# Substitutions in a minibinder against SarT

SarT is a helix-turn-helix transcriptional regulator from Staphylococcus aureus. The site considered here is largely helical and mixes aromatic, polar and charged side chains.

Target sequence: MNDLKSKSNIKLMKRVLTTYELRKYLKKYFCLTLDNYLVLAYLDVFKNDEGKYFMRDIISYIGIDQSRIVKSVKELSKKGYLNKCRDPHDSRNVIIVVSVKQHNYIKNLLSEININET

Starting binder, 93 residues: SKKKAKRLKKYKKAAKKPIKKFKKGQGKKDKKKLEKAAEKIAKEIEKKKGEGLSADEERLLNLLENLIFALAAGMADETINAAVLRLDDFANQ

Here is the predicted structure of the unmutated complex.
Amino acid sequence: MNDLKSKSNIKLMKRVLTTYELRKYLKKYFCLTLDNYLVLAYLDVFKNDEGKYFMRDIISYIGIDQSRIVKSVKELSKKGYLNKCRDPHDSRNVIIVVSVKQHNYIKNLLSEININET
Amino acid sequence: SKKKAKRLKKYKKAAKKPIKKFKKGQGKKDKKKLEKAAEKIAKEIEKKKGEGLSADEERLLNLLENLIFALAAGMADETINAAVLRLDDFANQ
């Protein structure tokens, strides 16, 4: 029935619109893009004791264009959320470095974003 | 509880004046003054952790701590101003 297909389209449309609302919320209240949010969320979800993350692992997990992740990491570095360097063993590898203080800030920031789940 | 609601109102009121002053001037001195004011309020809230904080008190503390970090770390002005906006919005609720 066309009614079932229409209801599925409405459900999917509302999920997409909810994501656009999050994008507006992030921009207004956090000065962050959706791509910025995804990188920060990755760093929190996959937190490790070393505070070091391979760029390629972030790209692989998130699954969007590499250029978007690279741009987002650059933006976040400029804003002070993280630092980056080259792997001394293999200069093709970019390493994301997050201090304990930066990680605590990211964790607290993400908790504020998640309070309302708009 | 009524006691926690009065306490929260007091903390929110305490945040309004430093924010108002910061909106008038955003130089290094103004950032330092805002940082110290936010730290003072955060310390008062932390003293009450042993008694249990309401969800709103925990949110206010989180907003203050995010602002304090952004100021202490010298993050970008737009990031600092976004943290001020979130705190100001909550304080006026």
């Amino acid at each position: 029935m066309n009614d079932l297909k229409s209801k599925s389209n409405i459900k999917l449309m509302k999920r997409v619109l909810t994501t656009y609302e999050l994008r507006k919320y992030l921009k207004k209240y956090f000065c962050l893009t959706l791509d910025n949010y995804l990188v920060l969320a990755y760093l929190d979800v996959f937190k490790n004791d070393e505070g070091k993350y391979f760029m390629r692992d972030i790209i692989s997990y998130i699954g969007i264009d590499q250029s978007r992740i690279v741009k987002s990491v650059k933006e976040l570095s400029k804003k002070g959320y993280l630092n980056k360097c080259r792997d001394p063993h293999d200069s093709r590898n970019v390493i994301i470095v997050v201090s304990v203080k930066q990680h605590n800030y990211i964790k607290n920031l993400l908790s504020e974003i998640n309070i309302n789940e708009t | 509880s009524k006691k926690k609601a009065k306490r929260l109102k007091k903390y929110k009121k305490a945040a309004k004046k430093p924010i108002k002053k910061f909106k008038k001037g955003q130089g290094k001195k103004d950032k330092k003054k805002l940082e110290k004011a936010a730290e003072k309020i955060a310390k008062e809230i932390e003293k009450k952790k042993g008694e249990g904080l309401s969800a709103d008190e925990e949110r206010l503390l989180n907003l203050l701590e995010n602002l304090i970090f952004a100021l202490a770390a010298g993050m970008a002005d737009e990031t600092i101003n976004a943290a001020v906006l979130r705190l100001d919005d909550f304080a006026n609720q």

All structures and outcomes here are computed, and none is measured. Each variant adds binder substitutions to the incumbent, the best design so far, and is compared with it.

## L63R, F69I, L85Y

Problem: Binder L63 rests against target E112, F69 against target K101 and Y105, and L85 against target K28 and Y29. Do L63R, F69I and L85Y gain affinity?

Solution: No, predicted affinity falls, and the starting design stays. R63 forms a salt bridge with target E112 and a hydrogen bond to N116. However, I69 leaves target K101, and binder D89 loses its hydrogen bond to target Y29. Such losses may outweigh the gains.

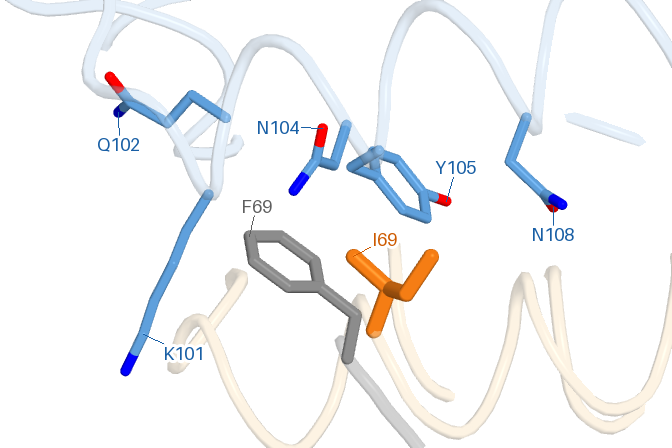
F69I near target K101, Y105 and N108, with the old side chain gray, the new one orange and target residues blue. Dashes in these pictures mark polar contacts in a single prediction; a bond that most other predictions lack is treated as absent in the text.

## R59I, F69Q, E78W

Problem: On binder helix 3, R59 pairs with target E112 and F69 meets target K101 and Y105. On helix 4, E78 touches target C31. Are R59I, F69Q and E78W together beneficial, detrimental or neutral?

Solution: Strongly detrimental in the prediction. No reliable bound arrangement emerges, so contacts cannot explain the result. Losing the F69 ring is one possible cause.

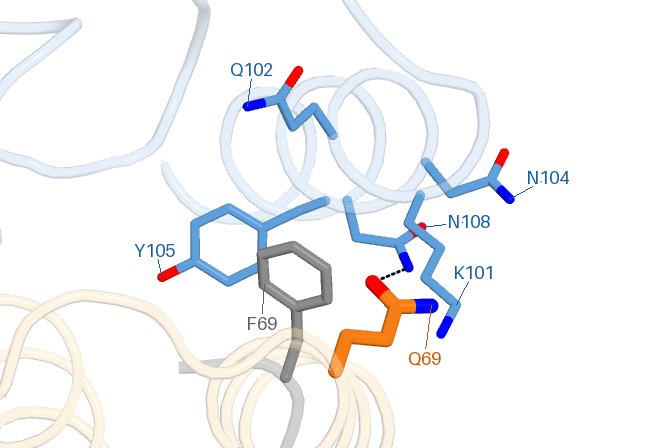
F69Q with target K101, Y105 and N108.

## N66F, M75V, L85D

Problem: Binder N66 lies against target Y105 and N108, loop residue M75 against target G80, Y81 and Y105, and L85 against target K28 and Y29. Statement: N66F, M75V and L85D would impair recognition. True?

Solution: True, predicted recognition is severely impaired, and the binder's placement becomes uncertain. A bulky ring at 66 may crowd the site, while valine may lack methionine's reach toward the target tyrosines.

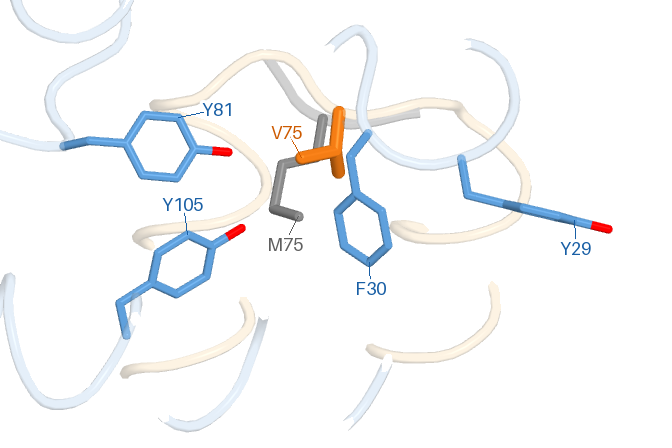
M75V with target Y81 and Y105, the old binder overlaid on the new pose.

## R59Q, N62Q, L63K

Problem: On binder helix 3, R59 forms a salt bridge with target E112, L63 leans on that glutamate, and N62 hydrogen-bonds to the target N108 backbone. Are R59Q, N62Q and L63K harmful or helpful?

Solution: Helpful, the prediction suggests, and this variant becomes the incumbent. K63 takes over the salt bridge as Q59 disengages. The longer Q62 hydrogen-bonds to target S111 and touches E112. This arrangement may suit the polar patch better, though no substitution is tested alone.

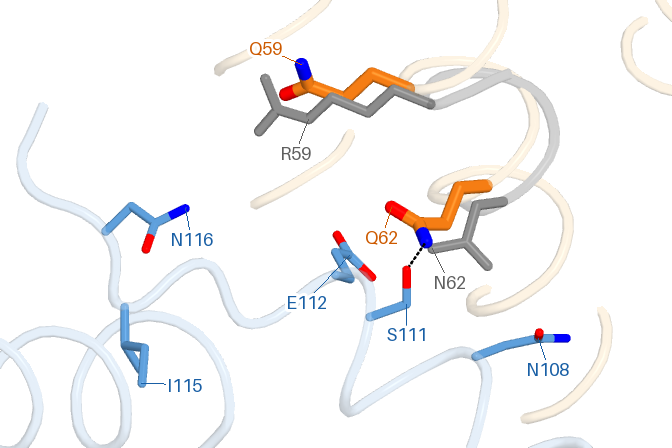
N62Q and R59Q with target N108, S111 and E112.

## E78W, L85A, R86W

Problem: On binder helix 4, E78 meets target C31 and K79, and L85 meets target Y29. Binder R86 lies along target Y29 and F30, bonds to the Y29 backbone and pairs with E112. Do E78W, L85A and R86W gain affinity?

Solution: No, predicted affinity drops sharply, with no trustworthy complex to inspect. Tryptophan cannot reproduce either salt bridge, which may contribute.

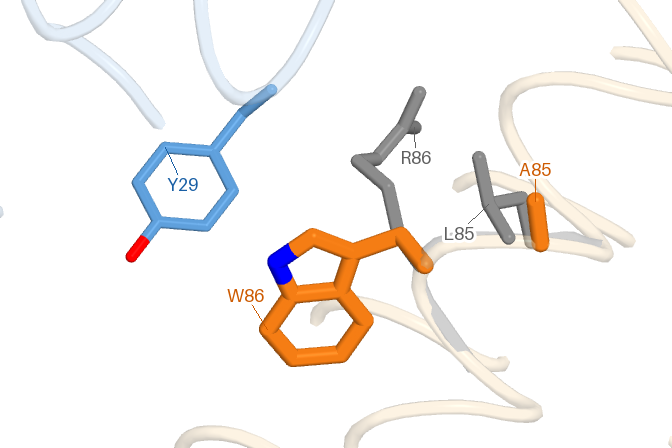
R86W and L85A with target Y29, the old binder overlaid on the new pose.

## K63L, A70V, A76D

Problem: Binder K63 pairs with target E112, while A70 and A76 only graze target Y105 and K79, respectively. Choose a label for K63L, A70V and A76D: beneficial, detrimental or neutral?

Solution: Detrimental, as modelled. V70 settles against target Y105 and D76 pairs with target K79, but L63 cannot keep the salt bridge, and binder Q62 loses target S111 and E112. Weakening this polar patch probably costs more than the additions return.

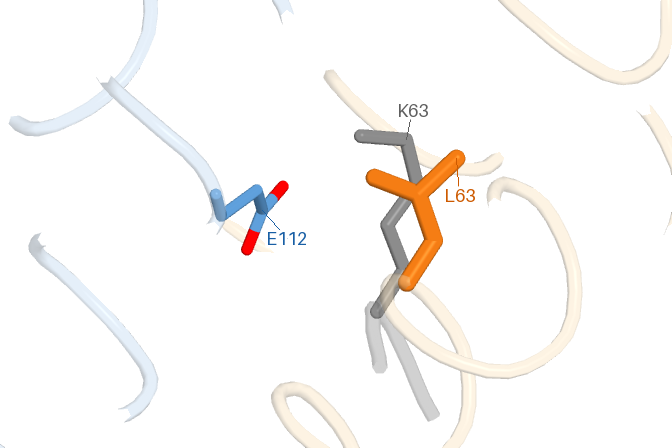
K63L with target E112.

## K10A, Q62N, A72G

Problem: Binder Q62 bonds to target S111 and touches E112, whereas K10 and A72 make no lasting contact. Statement: K10A, Q62N and A72G would impair recognition. True?

Solution: Not true; predicted recognition stays about level, and the incumbent remains. N62 bonds to the target N108 backbone, apparently a fair exchange. A10 and G72 stay out of contact.

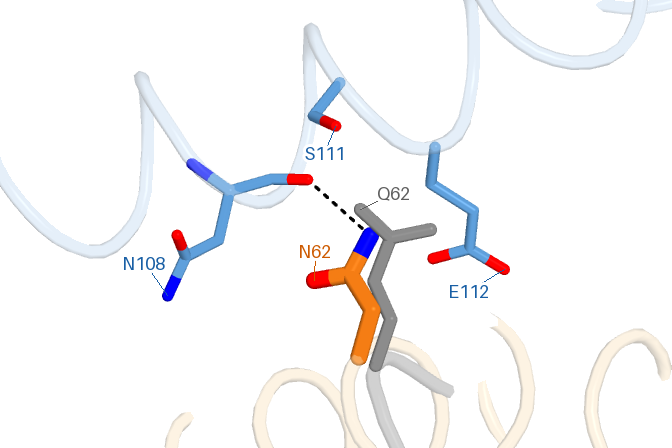
Q62N with target N108, S111 and E112.

## E78D, L85K

Problem: Binder E78 touches target C31 and pairs with K79, while binder L85 rests on target Y29. Are E78D and L85K harmful or helpful?

Solution: Neither, by the computation, so they are not kept. D78 retains the salt bridge but leaves target C31, and K85 disengages. Binder N66 gains a bond to the target L109 backbone. Either such adjustments compensate or the leucine contact matters little.

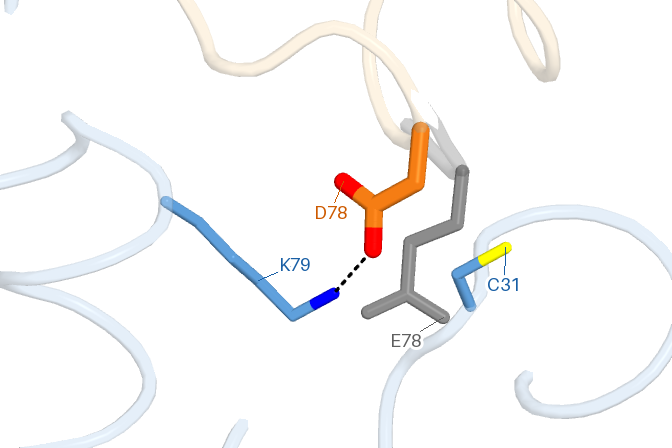
E78D with target C31 and K79.

## Q62Y, N66T, A82W

Problem: Binder Q62 engages target S111 and E112, N66 meets target Y105, N108 and E112, and A82 touches target F30. Do Q62Y, N66T and A82W gain affinity?

Solution: No, predicted affinity is essentially unchanged, and the incumbent stays. Y62 spreads across target S111, E112 and I115, T66 hydrogen-bonds to target N108 and E112, and W82 reaches target Y29 and C31. Packing lost at binder F69, E78 and L85 may offset these gains.

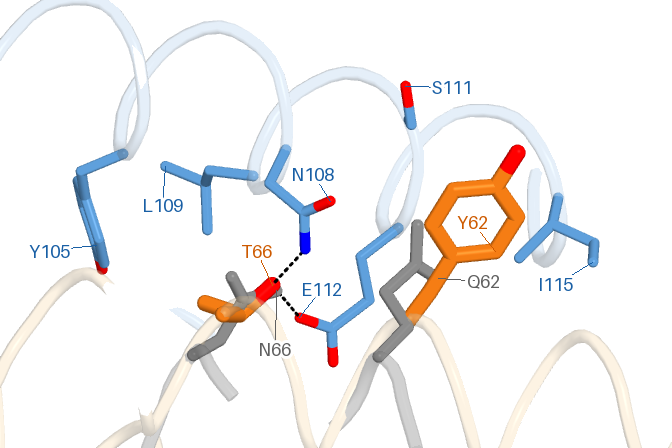
N66T and Q62Y with target Y105, N108, E112 and I115.

## K23L, Q62N, L85K

Problem: Binder K23, on helix 1, has no stable target partner. Q62 meets target S111 and E112, and L85 meets target Y29. Are K23L, Q62N and L85K beneficial, detrimental or neutral?

Solution: Neutral in the prediction, and not carried forward. N62 bonds to target S111 and the E112 backbone, while L23 and K85 make no lasting contact. Position 62 appears to accept either amide, and L85 again looks replaceable.

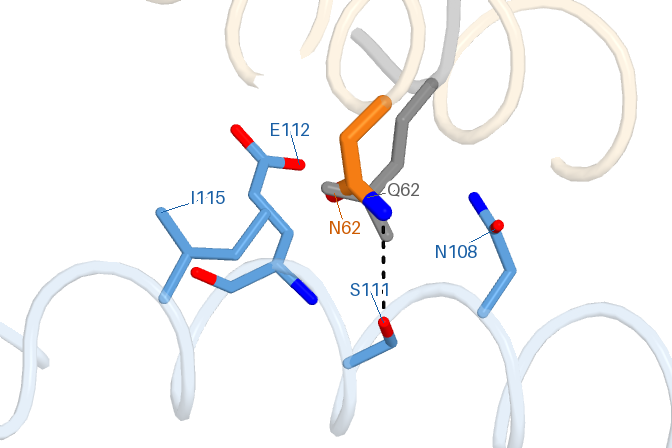
Q62N with target S111, E112 and I115.

## Q26R, K28D, A73E

Problem: Binder Q26 (loop), K28 (helix 2) and A73 (helix 3) all lack persistent target contacts. Statement: Q26R, K28D and A73E would impair recognition. True?

Solution: Not true; predicted recognition improves slightly, giving a new incumbent. E73 forms a salt bridge with target K101, and binder A76 settles against target K79. Binder R26 and D28 remain unengaged, so the new charge pair is a plausible but unproven explanation.

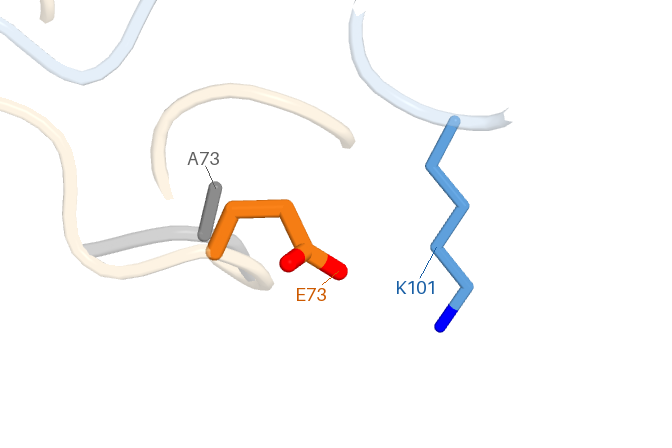
A73E with target K101.

## A76P, E78D, D89E

Problem: Binder A76 touches target K79 and shares a backbone hydrogen bond with it. E78 meets target C31 and K79, and D89 bonds to target Y29. Are A76P, E78D and D89E harmful or helpful?

Solution: Helpful, as computed, and all three enter the incumbent. The longer E89 both bonds to and packs against target Y29. P76 touches target K79 without the backbone bond, and D78 keeps target C31 but loses its K79 salt bridge. A stiffer loop and better reach at 89 may be responsible.

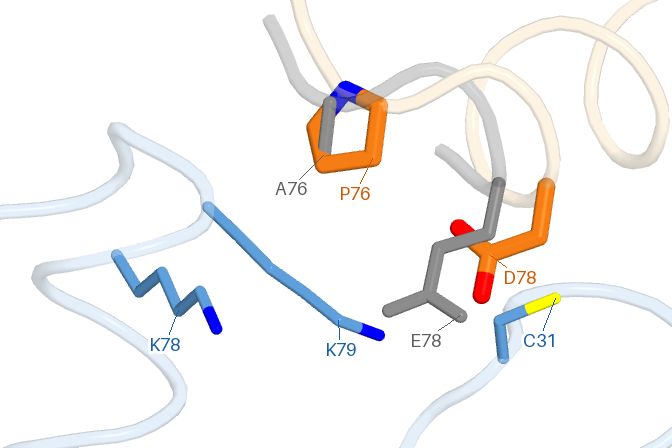
E78D and A76P with target C31, K78 and K79.

## F22Y, A70P, F90K

Problem: Binder A70 only brushes target Y105, and F22 and F90 have no regular target contact. Do F22Y, A70P and F90K gain affinity?

Solution: No, predicted affinity falls steeply, and the binding geometry is unreliable. Replacing the phenylalanines with more polar residues might disturb the binder's own packing, but this variant cannot separate the three effects.

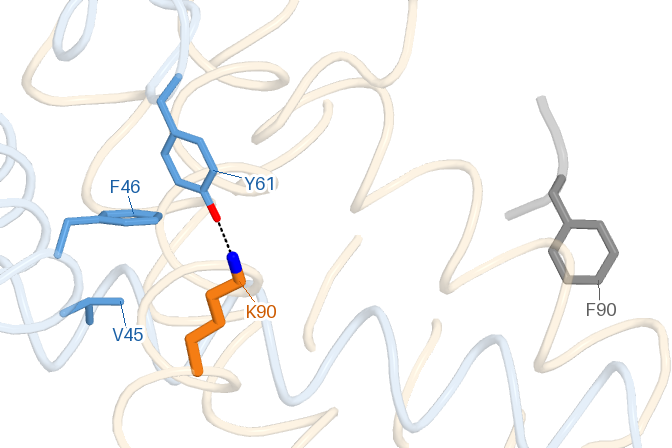
F90K with target V45, F46 and Y61, the old binder overlaid on the new pose.

## K49A, Q62N, N66M

Problem: Binder K49, on helix 2, is unengaged, and Q62 meets target S111 and E112. Binder N66 nestles among target Y105, N108 and L109 and hydrogen-bonds to E112. Are K49A, Q62N and N66M beneficial, detrimental or neutral?

Solution: Highly detrimental in the model. M66 keeps the packing but loses the hydrogen bond, N62 shifts to the target N108 backbone, and A49 remains unengaged. Since earlier variants tolerate Q62N, lost polarity at 66 is the leading suspect, though K49A may contribute.

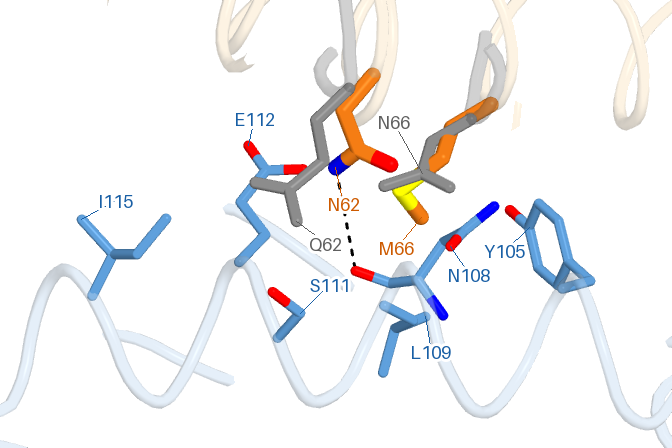
N66M and Q62N with target Y105, N108, L109 and E112.

## M75Y, A82I, R86F

Problem: Binder M75 touches target Y81 and Y105, A82 touches target F30, and R86 spans target Y29, F30 and E112. Statement: M75Y, A82I and R86F would impair recognition. True?

Solution: True, predicted recognition suffers greatly, leaving no dependable contacts to read. Added bulk may crowd the target's aromatic residues, and phenylalanine cannot supply arginine's polar bonds.

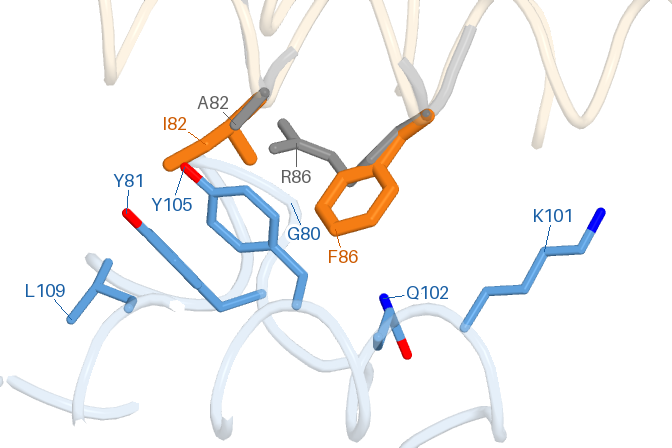
R86F and A82I with target Y81, Y105 and L109, the old binder overlaid on the new pose.

## A70P, V84A

Problem: Binder A70, on helix 3, skims target Y105, while V84, on helix 4, has no lasting target contact. Are A70P and V84A harmful or helpful?

Solution: Helpful, by prediction, and both are kept. P70 packs against target Y105, binder N66 gains a bond to the target N108 backbone, and A84 stays unengaged. Proline often strains helices, but here its ring may suit the tyrosine. The earlier setback involving A70P therefore probably depends on F22Y or F90K, although V84A could also matter here.

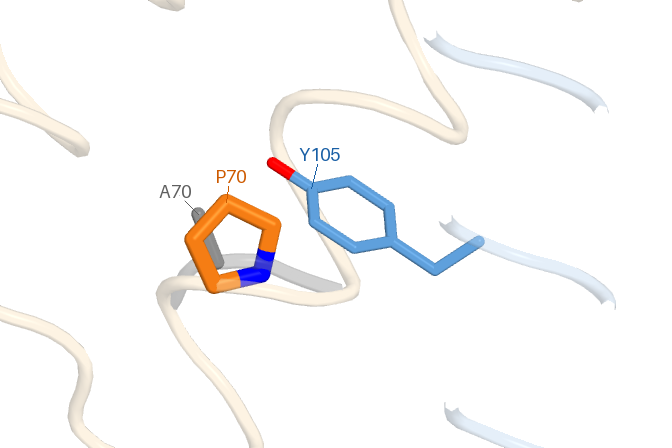
A70P with target Y105.

## What SarT wants from a binder

This last variant is the best overall and is predicted to be far better than the start. It carries Q26R, K28D, R59Q, N62Q, L63K, A70P, A73E, A76P, E78D, V84A and D89E.

Final sequence: SKKKAKRLKKYKKAAKKPIKKFKKGRGDKDKKKLEKAAEKIAKEIEKKKGEGLSADEEQLLQKLENLIFPLAEGMPDDTINAAALRLDEFANQ

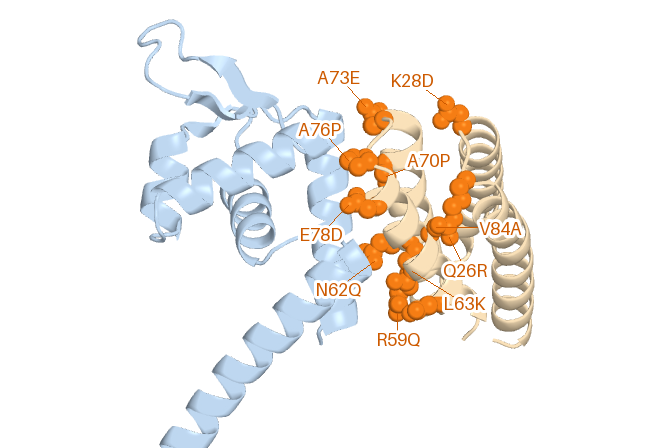
The final complex, with the target pale blue, the binder pale orange and side chains that differ from the start as orange spheres.

On binder helix 3, the predictions favor hydrogen-bonding side chains at 62 and 66, facing target N108, S111 and E112. They also favor complementary charges: K63 opposite target E112 and, more tentatively, E73 opposite target K101. Nonpolar F69, P70 and M75 gather around target Y105, while P76 rests on target K79.

On helix 4, the favored designs keep an acidic residue at 78 near target C31, arginine at 86 across target Y29, F30 and E112, and glutamate at 89 against target Y29. Position 85 appears more forgiving.

The predictions disfavor variants that put hydrophobic residues at 66, put aromatics at 86, or replace F69, M75 or F90. Because the substitutions come in groups, each of these preferences is an inference.